Designing a minibinder against a bacterial Activator of Hsp90 ATPase homologue 1/2-like C-terminal domain-containing protein

Target sequence: MTDTTFVYVIYMATTPEKLWEALTSSDFTEKYFFGSKIESDWHEGSTITYSRNGQVSDYGTIQKCEPYRLLSFTWTYVADQASRERPSLVTFELKPMDSTTVKLTLKHENLVPADLVDQEDTFEGLNNGWPAILSNLKSLLETGRTLPPISL

Starting binder: STEEEILDAFEEFIENMSEEELKIILEMLRDIIRTLDFVLYAKQQGGKFTNNPLAKLFSYLSEEELIFMLRLFLRINRQAAKRLREVREEEQ

Predicted structure:
């Protein structure tokens, strides 16, 4: 099976500490991540979940957790648990460029080509999904507000 | 409960399915679940749907109906996924 990787790099006017809080706090993720609440004990080997409307939509296991620098976890959409040979892998890397700007690199690995195909009126399509989420995150951190709702 | 009765009926329905049949069911369930999930979120945000036929169909449901259907189909999906793992183990 060919390993497909998605990479997205975005610069944000924030600090590593604030960006880390936004990546790891359910109060933040609920605002910028399609209403999803993130939960984990934030240790290597801990479960990580994303939930909407009281239902877990995605889950995984923390692979690396280096506060303010690196967060990596496996990722499984609940409806894919039996159809995939292995979970995908999400990695966030935070690099301070100066006192006011952080470079966030998102790498999403162990994908199949279909994961990159955008589909209207769904959450699917990483070329559309991750950029939308991260654009909301940037707006939230820089202005205090997410983008206006966008019809997908 | 009605929900439990549906789950019991579904378990019986899939009990004798092959691995190939279960994969087909799981793909159908995936499409239903991901569409319900998105439609529920978009409805909570006041969004509209025009281009995805399944999303358009689900958009006629109330928020409460969408929450119920999403929960139900997630439970159905867990049953089908469990059965697929069992079938694969039996084929060893």
């Amino acid at each position: 099976m060919t390993d497909t990787t998605f990479v997205y790099v975005i610069y944000m006017a924030t600090t590593p500490e604030k960006l880390w809080e936004a990546l790891t706090s359910s109060d933040f993720t609920e605002k910028y991540f399609f209403g999803s609440k993130i939960e984990s004990d934030w240790h290597e080997g801990s479960t990580i979940t994303y939930s909407r409307n009281g239902q877990v939509s995605d889950y995984g296991t923390i692979q690396k957790c280096e506060p303010y620098r690196l967060l990596s976890f496996t990722w499984t959409y609940v409806a894919d648990q039996a159809s995939r040979e292995r979970p995908s892998l999400v990695t966030f890397e935070l690099k301070p460029m100066d006192s006011t700007t952080v470079k966030l690199t998102l790498k999403h690995e162990n994908l199949v080509p279909a994961d990159l195909v955008d589909q209207e009126d769904t959450f699917e399509g990483l070329n559309n999904g991750w950029p939308a989420i991260l654009s909301n995150l940037k707006s939230l951190l820089e202005t205090g507000r997410t983008l206006p709702p966008i019809s997908l | 409960s009605t929900e439990e009765e549906i789950l019991d009926a579904f378990e019986e329905f899939i009990e004798n399915m092959s691995e190939e049949e279960l994969k087909i069911i799981l793909e159908m369930l995936r499409d239903i679940i991901r569409t319900l999930d998105f439609v529920l979120y978009a409805k909570q945000q006041g969004g509209k749907f025009t281009n995805n036929p399944l999303a358009k169909l689900f958009s006629y449901l109330s928020e409460e109906e969408l929450i119920f259907m999403l929960r139900l189909f997630l439970r159905i999906n867990r049953q089908a996924a469990k059965r697929l793992r069992e079938v694969r183990e039996e084929e060893q």

All structures and binding outcomes here are computed predictions, not measurements.

In the starting binder, Phe38 rests against the target's Asp121, Thr122, Phe123 and Leu152, Leu40 against its Asn53, and Arg71 against its Gln55. What happens with Phe38 to Trp, Leu40 to Ile and Arg71 to Tyr? The mutant comes out ahead in the prediction and becomes the best design so far. Trp38 keeps only Phe123, Ile40 grazes Asn53, and Tyr71 still meets Gln55. Binder Ile67 now reaches Asn53, but other contacts are lost, so the gain has no clear source.

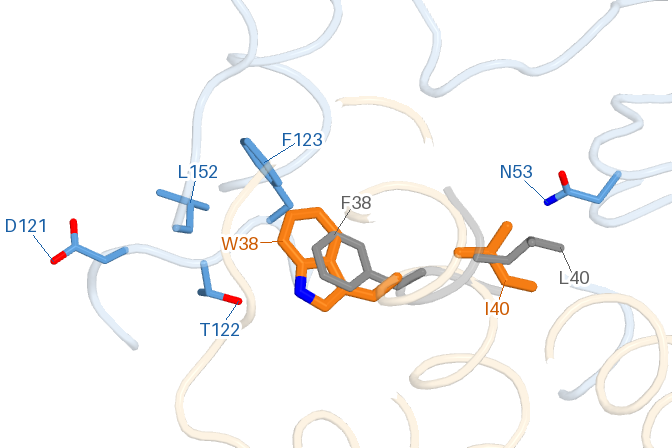
Phe38 to Trp and Leu40 to Ile near target Asn53, Phe123 and Leu152, with old side chains gray, new ones orange and target residues blue. These views use one predicted model apiece and draw its polar contacts as dashes; the discussion ignores those that don't recur across predictions.

Binder Ile40 only brushes the target, Leu70 has no lasting contact, and Asn77 hydrogen-bonds to the backbone of target Val78. How do Ile40 to Lys, Leu70 to Ser and Asn77 to Tyr fare? The modelled interface deteriorates, and the edits are dropped. Tyr77 hydrogen-bonds to the backbone of target Ala79, Gln81 and Ala82, while Lys40 and Ser70 make only glancing contact. Losing two hydrophobic helix residues may outweigh the new bonds.

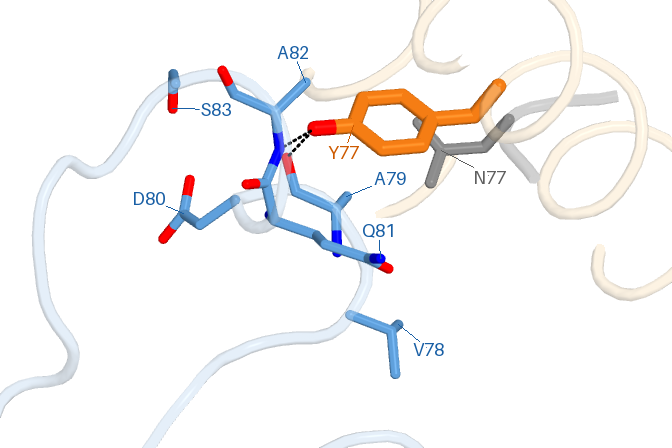
Asn77 to Tyr beside target residues Val78 through Ser83.

What about Tyr41 to Arg with Ile67 to Asn, where the binder's tyrosine lies against target Phe34 and its isoleucine against Asn53? Predicted binding is sharply reduced. Asn67 adds a hydrogen bond to Asn53, and Arg41 still touches Phe34, but its positive charge sits near target Arg52. Repulsion is a plausible cause, though either edit could contribute.

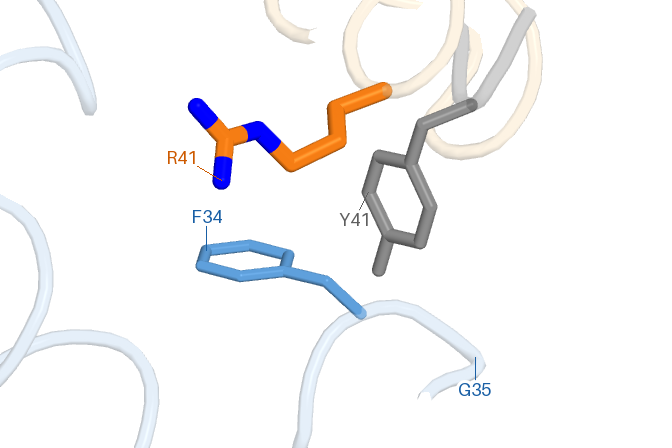
Tyr41 to Arg near target Phe34 and Gly35.

Asn51, in a binder loop, has no steady contact with the target in the best design so far. Does Asn51 to Ala matter? Predicted binding is improved, and the edit is kept. Ala51 has no steady contact either, so the contacts offer no explanation; the loop's shape may be involved.

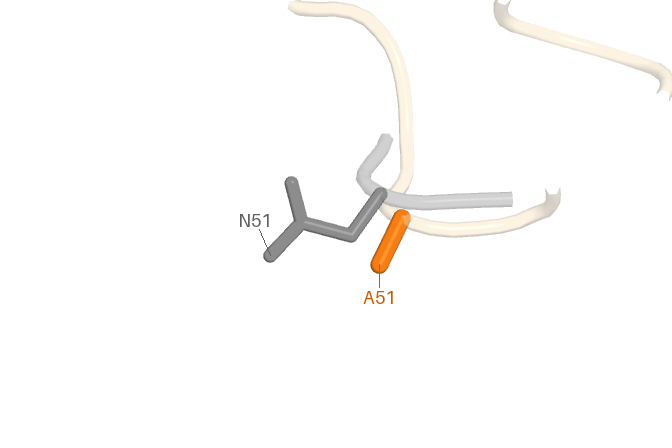
Asn51 to Ala, with no target residue close enough to draw.

What does Tyr41 to Val do to the binder's contact with target Phe34? The modelled interaction gets weaker, so tyrosine stays. Valine still touches Phe34, but a small branched side chain probably covers the ring less well than another aromatic does.

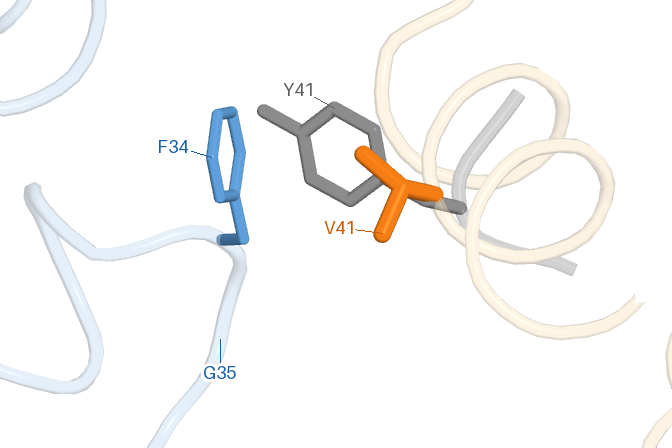
Tyr41 to Val near target Phe34 and Gly35.

Binder Leu26 grazes target Ala82, Arg34 lies against target Tyr77 and Glu124, and Leu74 meets Gln55. What follows from Leu26 to Glu, Arg34 to Asp and Leu74 to Ile? The mutant falls far behind in the prediction, with no reliable placement on the target. Asp34 would face the like charge of Glu124, a likely problem, although the edits are not separated.

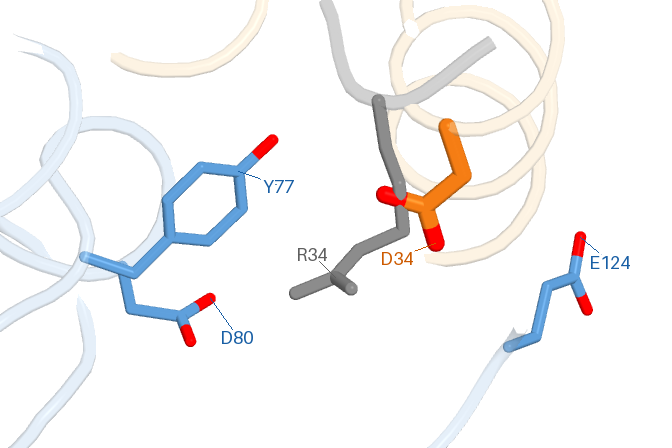
Arg34 to Asp near target Tyr77, Asp80 and Glu124.

Binder Asp37 forms a salt bridge with target Arg52, Trp38 touches Phe34, Phe123 and Glu124, and Asn77 skims Val78, Ala79 and Gln81. How do Asp37 to Glu, Trp38 to Phe and Asn77 to Tyr compare? The modelled interface improves, and all three are carried forward. The longer Glu37 keeps the salt bridge, hydrogen-bonds to target Tyr77 and reaches Phe123. Phe38 recovers its original contacts. Binder Tyr77 rests on target Ala79 and Gln81 and hydrogen-bonds to the backbone of Ala79 and Ala82. Any of these could help.

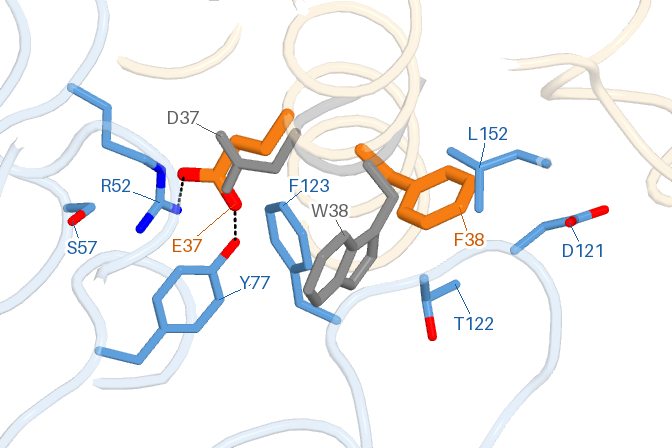
Trp38 to Phe and Asp37 to Glu near target Arg52, Tyr77, Phe123 and Leu152.

Arg88, on the binder's fourth helix, just reaches target Ala82. What is the effect of Arg88 to Lys? Predicted binding is essentially unchanged, and arginine stays. Lys88 makes no lasting contact, suggesting that the light touch on Ala82 counts for little.

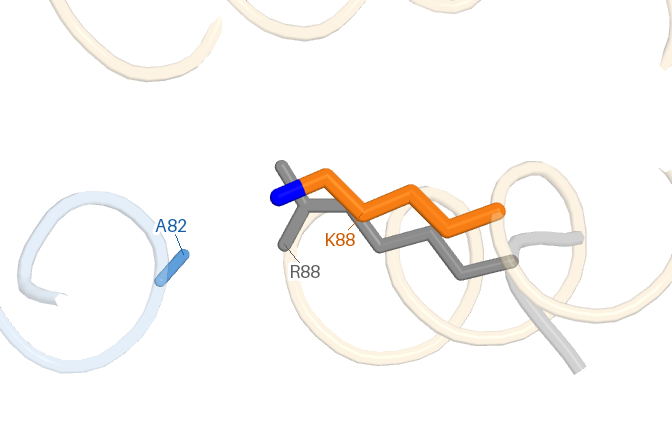
Arg88 to Lys near target Ala82.

Binder Glu37 engages target Arg52, Tyr77 and Phe123, and Gln44 hydrogen-bonds to Asn53. What do Glu37 to Leu and Gln44 to Arg bring? The modelled interaction gets much weaker, and the binder's position becomes uncertain. Leucine can form neither the salt bridge nor the hydrogen bond of Glu37, which probably hurts, but Arg44 may share the blame.

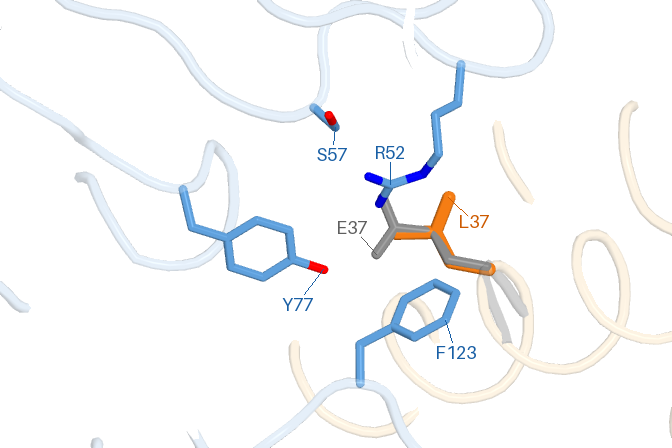
Edit Glu37 to Leu, overlaid on the earlier design's pose, near target Arg52, Ser57, Tyr77 and Phe123.

How does Arg88 to Met, which removes the binder's charge beside target Ala82, turn out? The prediction is about level, and the edit is not kept. Met88 has no steady contact, and the charge here appears dispensable.

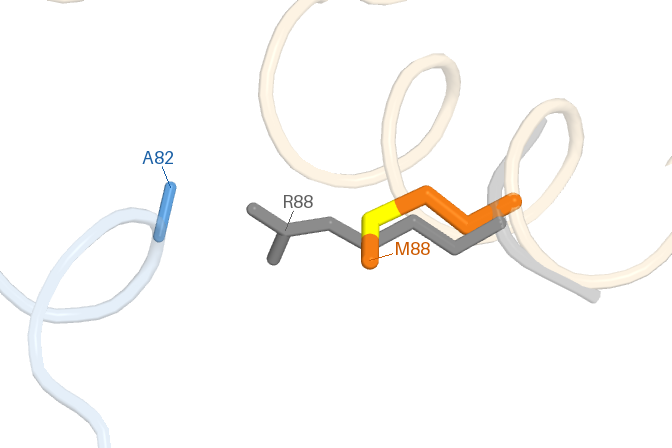
Arg88 to Met near target Ala82.

Binder Ile33 sits against target Ala79, while Arg88 still skims Ala82. What comes of Ile33 to Lys with Arg88 to Tyr? The modelled interface deteriorates severely, leaving no dependable bound arrangement. Given the tolerance seen at 88, the likelier cause is a charge replacing the hydrophobic contact with Ala79, though Tyr88 is untested alone.

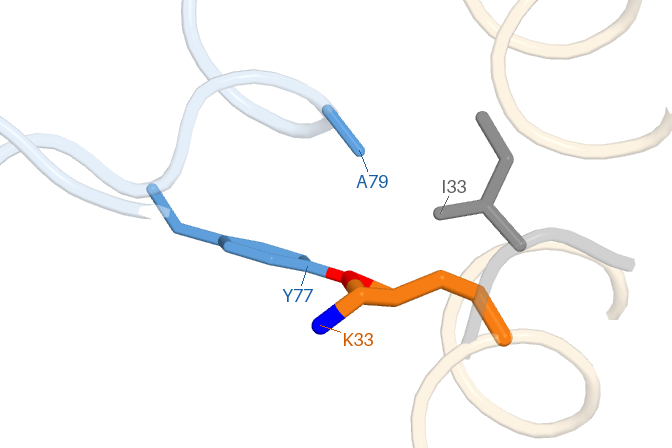
Ile33 to Lys near target Tyr77 and Ala79.

Binder Tyr41 now touches both Phe34 and Phe123 of the target. What if Tyr41 to Arg is paired with Arg88 to Thr, at the light contact with Ala82? This mutant comes out far behind in the prediction and cannot be placed with confidence. Arg41 is the main suspect, since it removes an aromatic ring from an aromatic patch and would bring positive charge toward target Arg52.

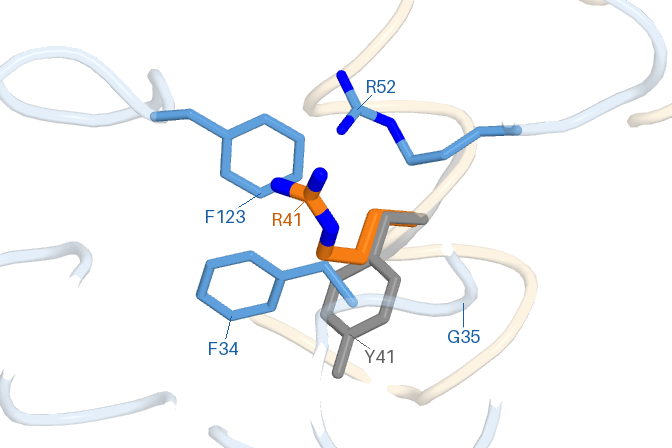
Tyr41 to Arg, overlaid on the earlier design's pose, near target Phe34, Gly35, Arg52 and Phe123.

Binder Arg34 lies against target Tyr77 and forms a salt bridge with Glu124. What does Arg34 to Glu do alone? Predicted binding is greatly reduced, and no convincing complex emerges. The edit probably turns attraction to Glu124 into repulsion, which also fits the mutant containing Asp34.

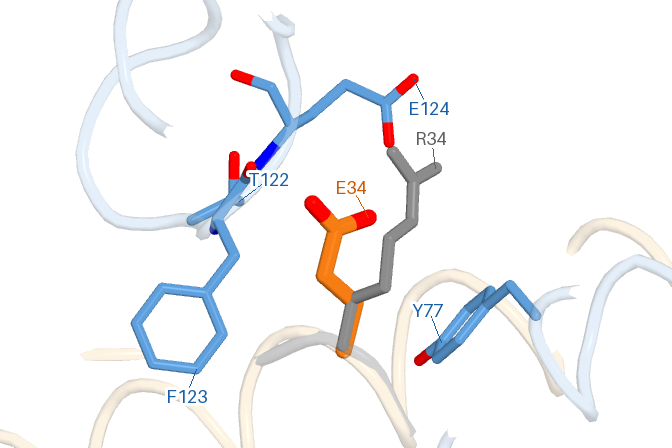
Arg34 to Glu, overlaid on the earlier design's pose, near target Tyr77, Thr122, Phe123 and Glu124.

Binder Arg30 touches target Tyr77 and Ala79 and forms salt bridges with Asp80 and Glu124, while loop residue Phe49 has no steady contact. Where do Arg30 to Lys and Phe49 to Tyr lead? The modelled interaction gets stronger, making this the best design so far. Lys30 keeps only Ala79 and the Asp80 salt bridge. Tyr49 settles against target Phe123 and Leu152 and hydrogen-bonds to Thr122 and the Phe123 backbone. Its added hydroxyl may anchor the loop, though neither edit is tested alone.

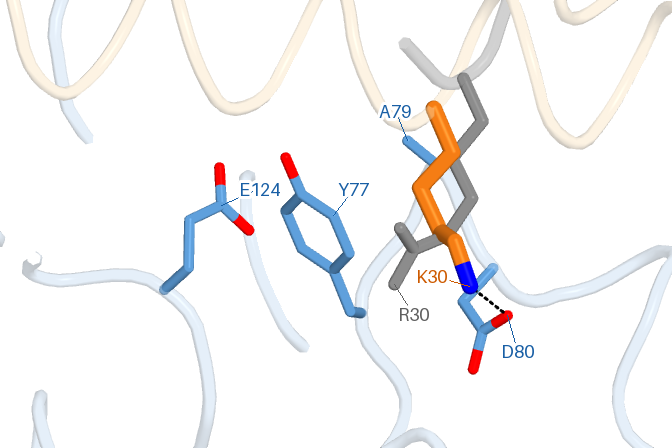
Arg30 to Lys near target Tyr77, Ala79, Asp80 and Glu124.

Binder Tyr77 rests on target Ala79 and Gln81 and hydrogen-bonds to the backbone from Ala79 through Ala82. What is the result of Tyr77 to Leu? The modelled interface deteriorates markedly, so tyrosine stays. Leu77 retains only the Ala79 contact, and binder Arg34 loses its salt bridge. This site seems to need both the ring's reach and the hydroxyl's hydrogen bonds.

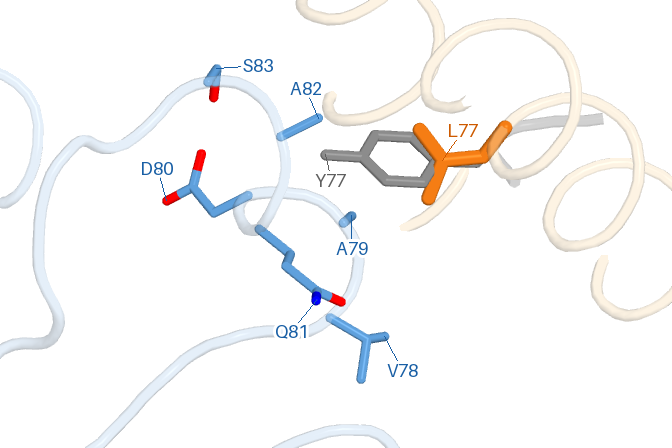
Tyr77 to Leu beside target residues Val78 through Ser83.

The best design overall carries Arg30 to Lys, Asp37 to Glu, Leu40 to Ile, Phe49 to Tyr, Asn51 to Ala, Arg71 to Tyr and Asn77 to Tyr. It comes out far ahead of the start in the prediction, with a confidently modelled interface.

Final binder: STEEEILDAFEEFIENMSEEELKIILEMLKDIIRTLEFVIYAKQQGGKYTANPLAKLFSYLSEEELIFMLYLFLRIYRQAAKRLREVREEEQ

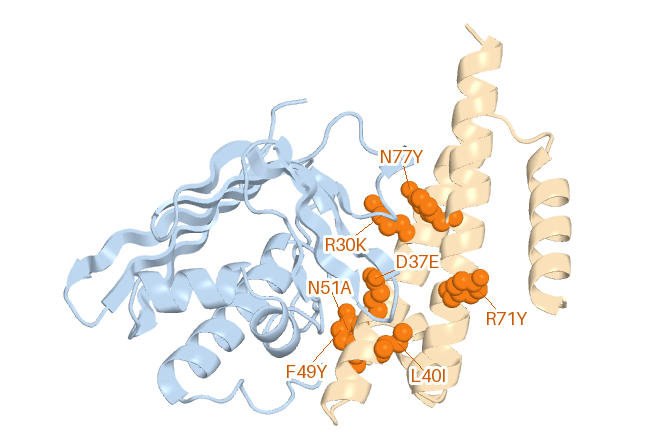
The final complex, with the target pale blue, the binder pale orange and side chains that differ from the start as orange spheres.

The predictions favor matched charges along the binder's second helix: positive side chains at 30 and 34 for target Asp80 and Glu124, and glutamate at 37 for Arg52. They favor hydrophobic Ile33 against target Ala79, and aromatics at 38 and 41 against the Phe34 and Phe123 patch. Tyrosine suits binder position 77, where it bonds to the target's backbone, and probably 49, beside Thr122 and Phe123. Position 88 appears to matter little. The clearest things to avoid are acid at 34, valine at 41 and leucine at 77; combined edits also argue against positive charge at 33 or 41 and losing the acid at 37.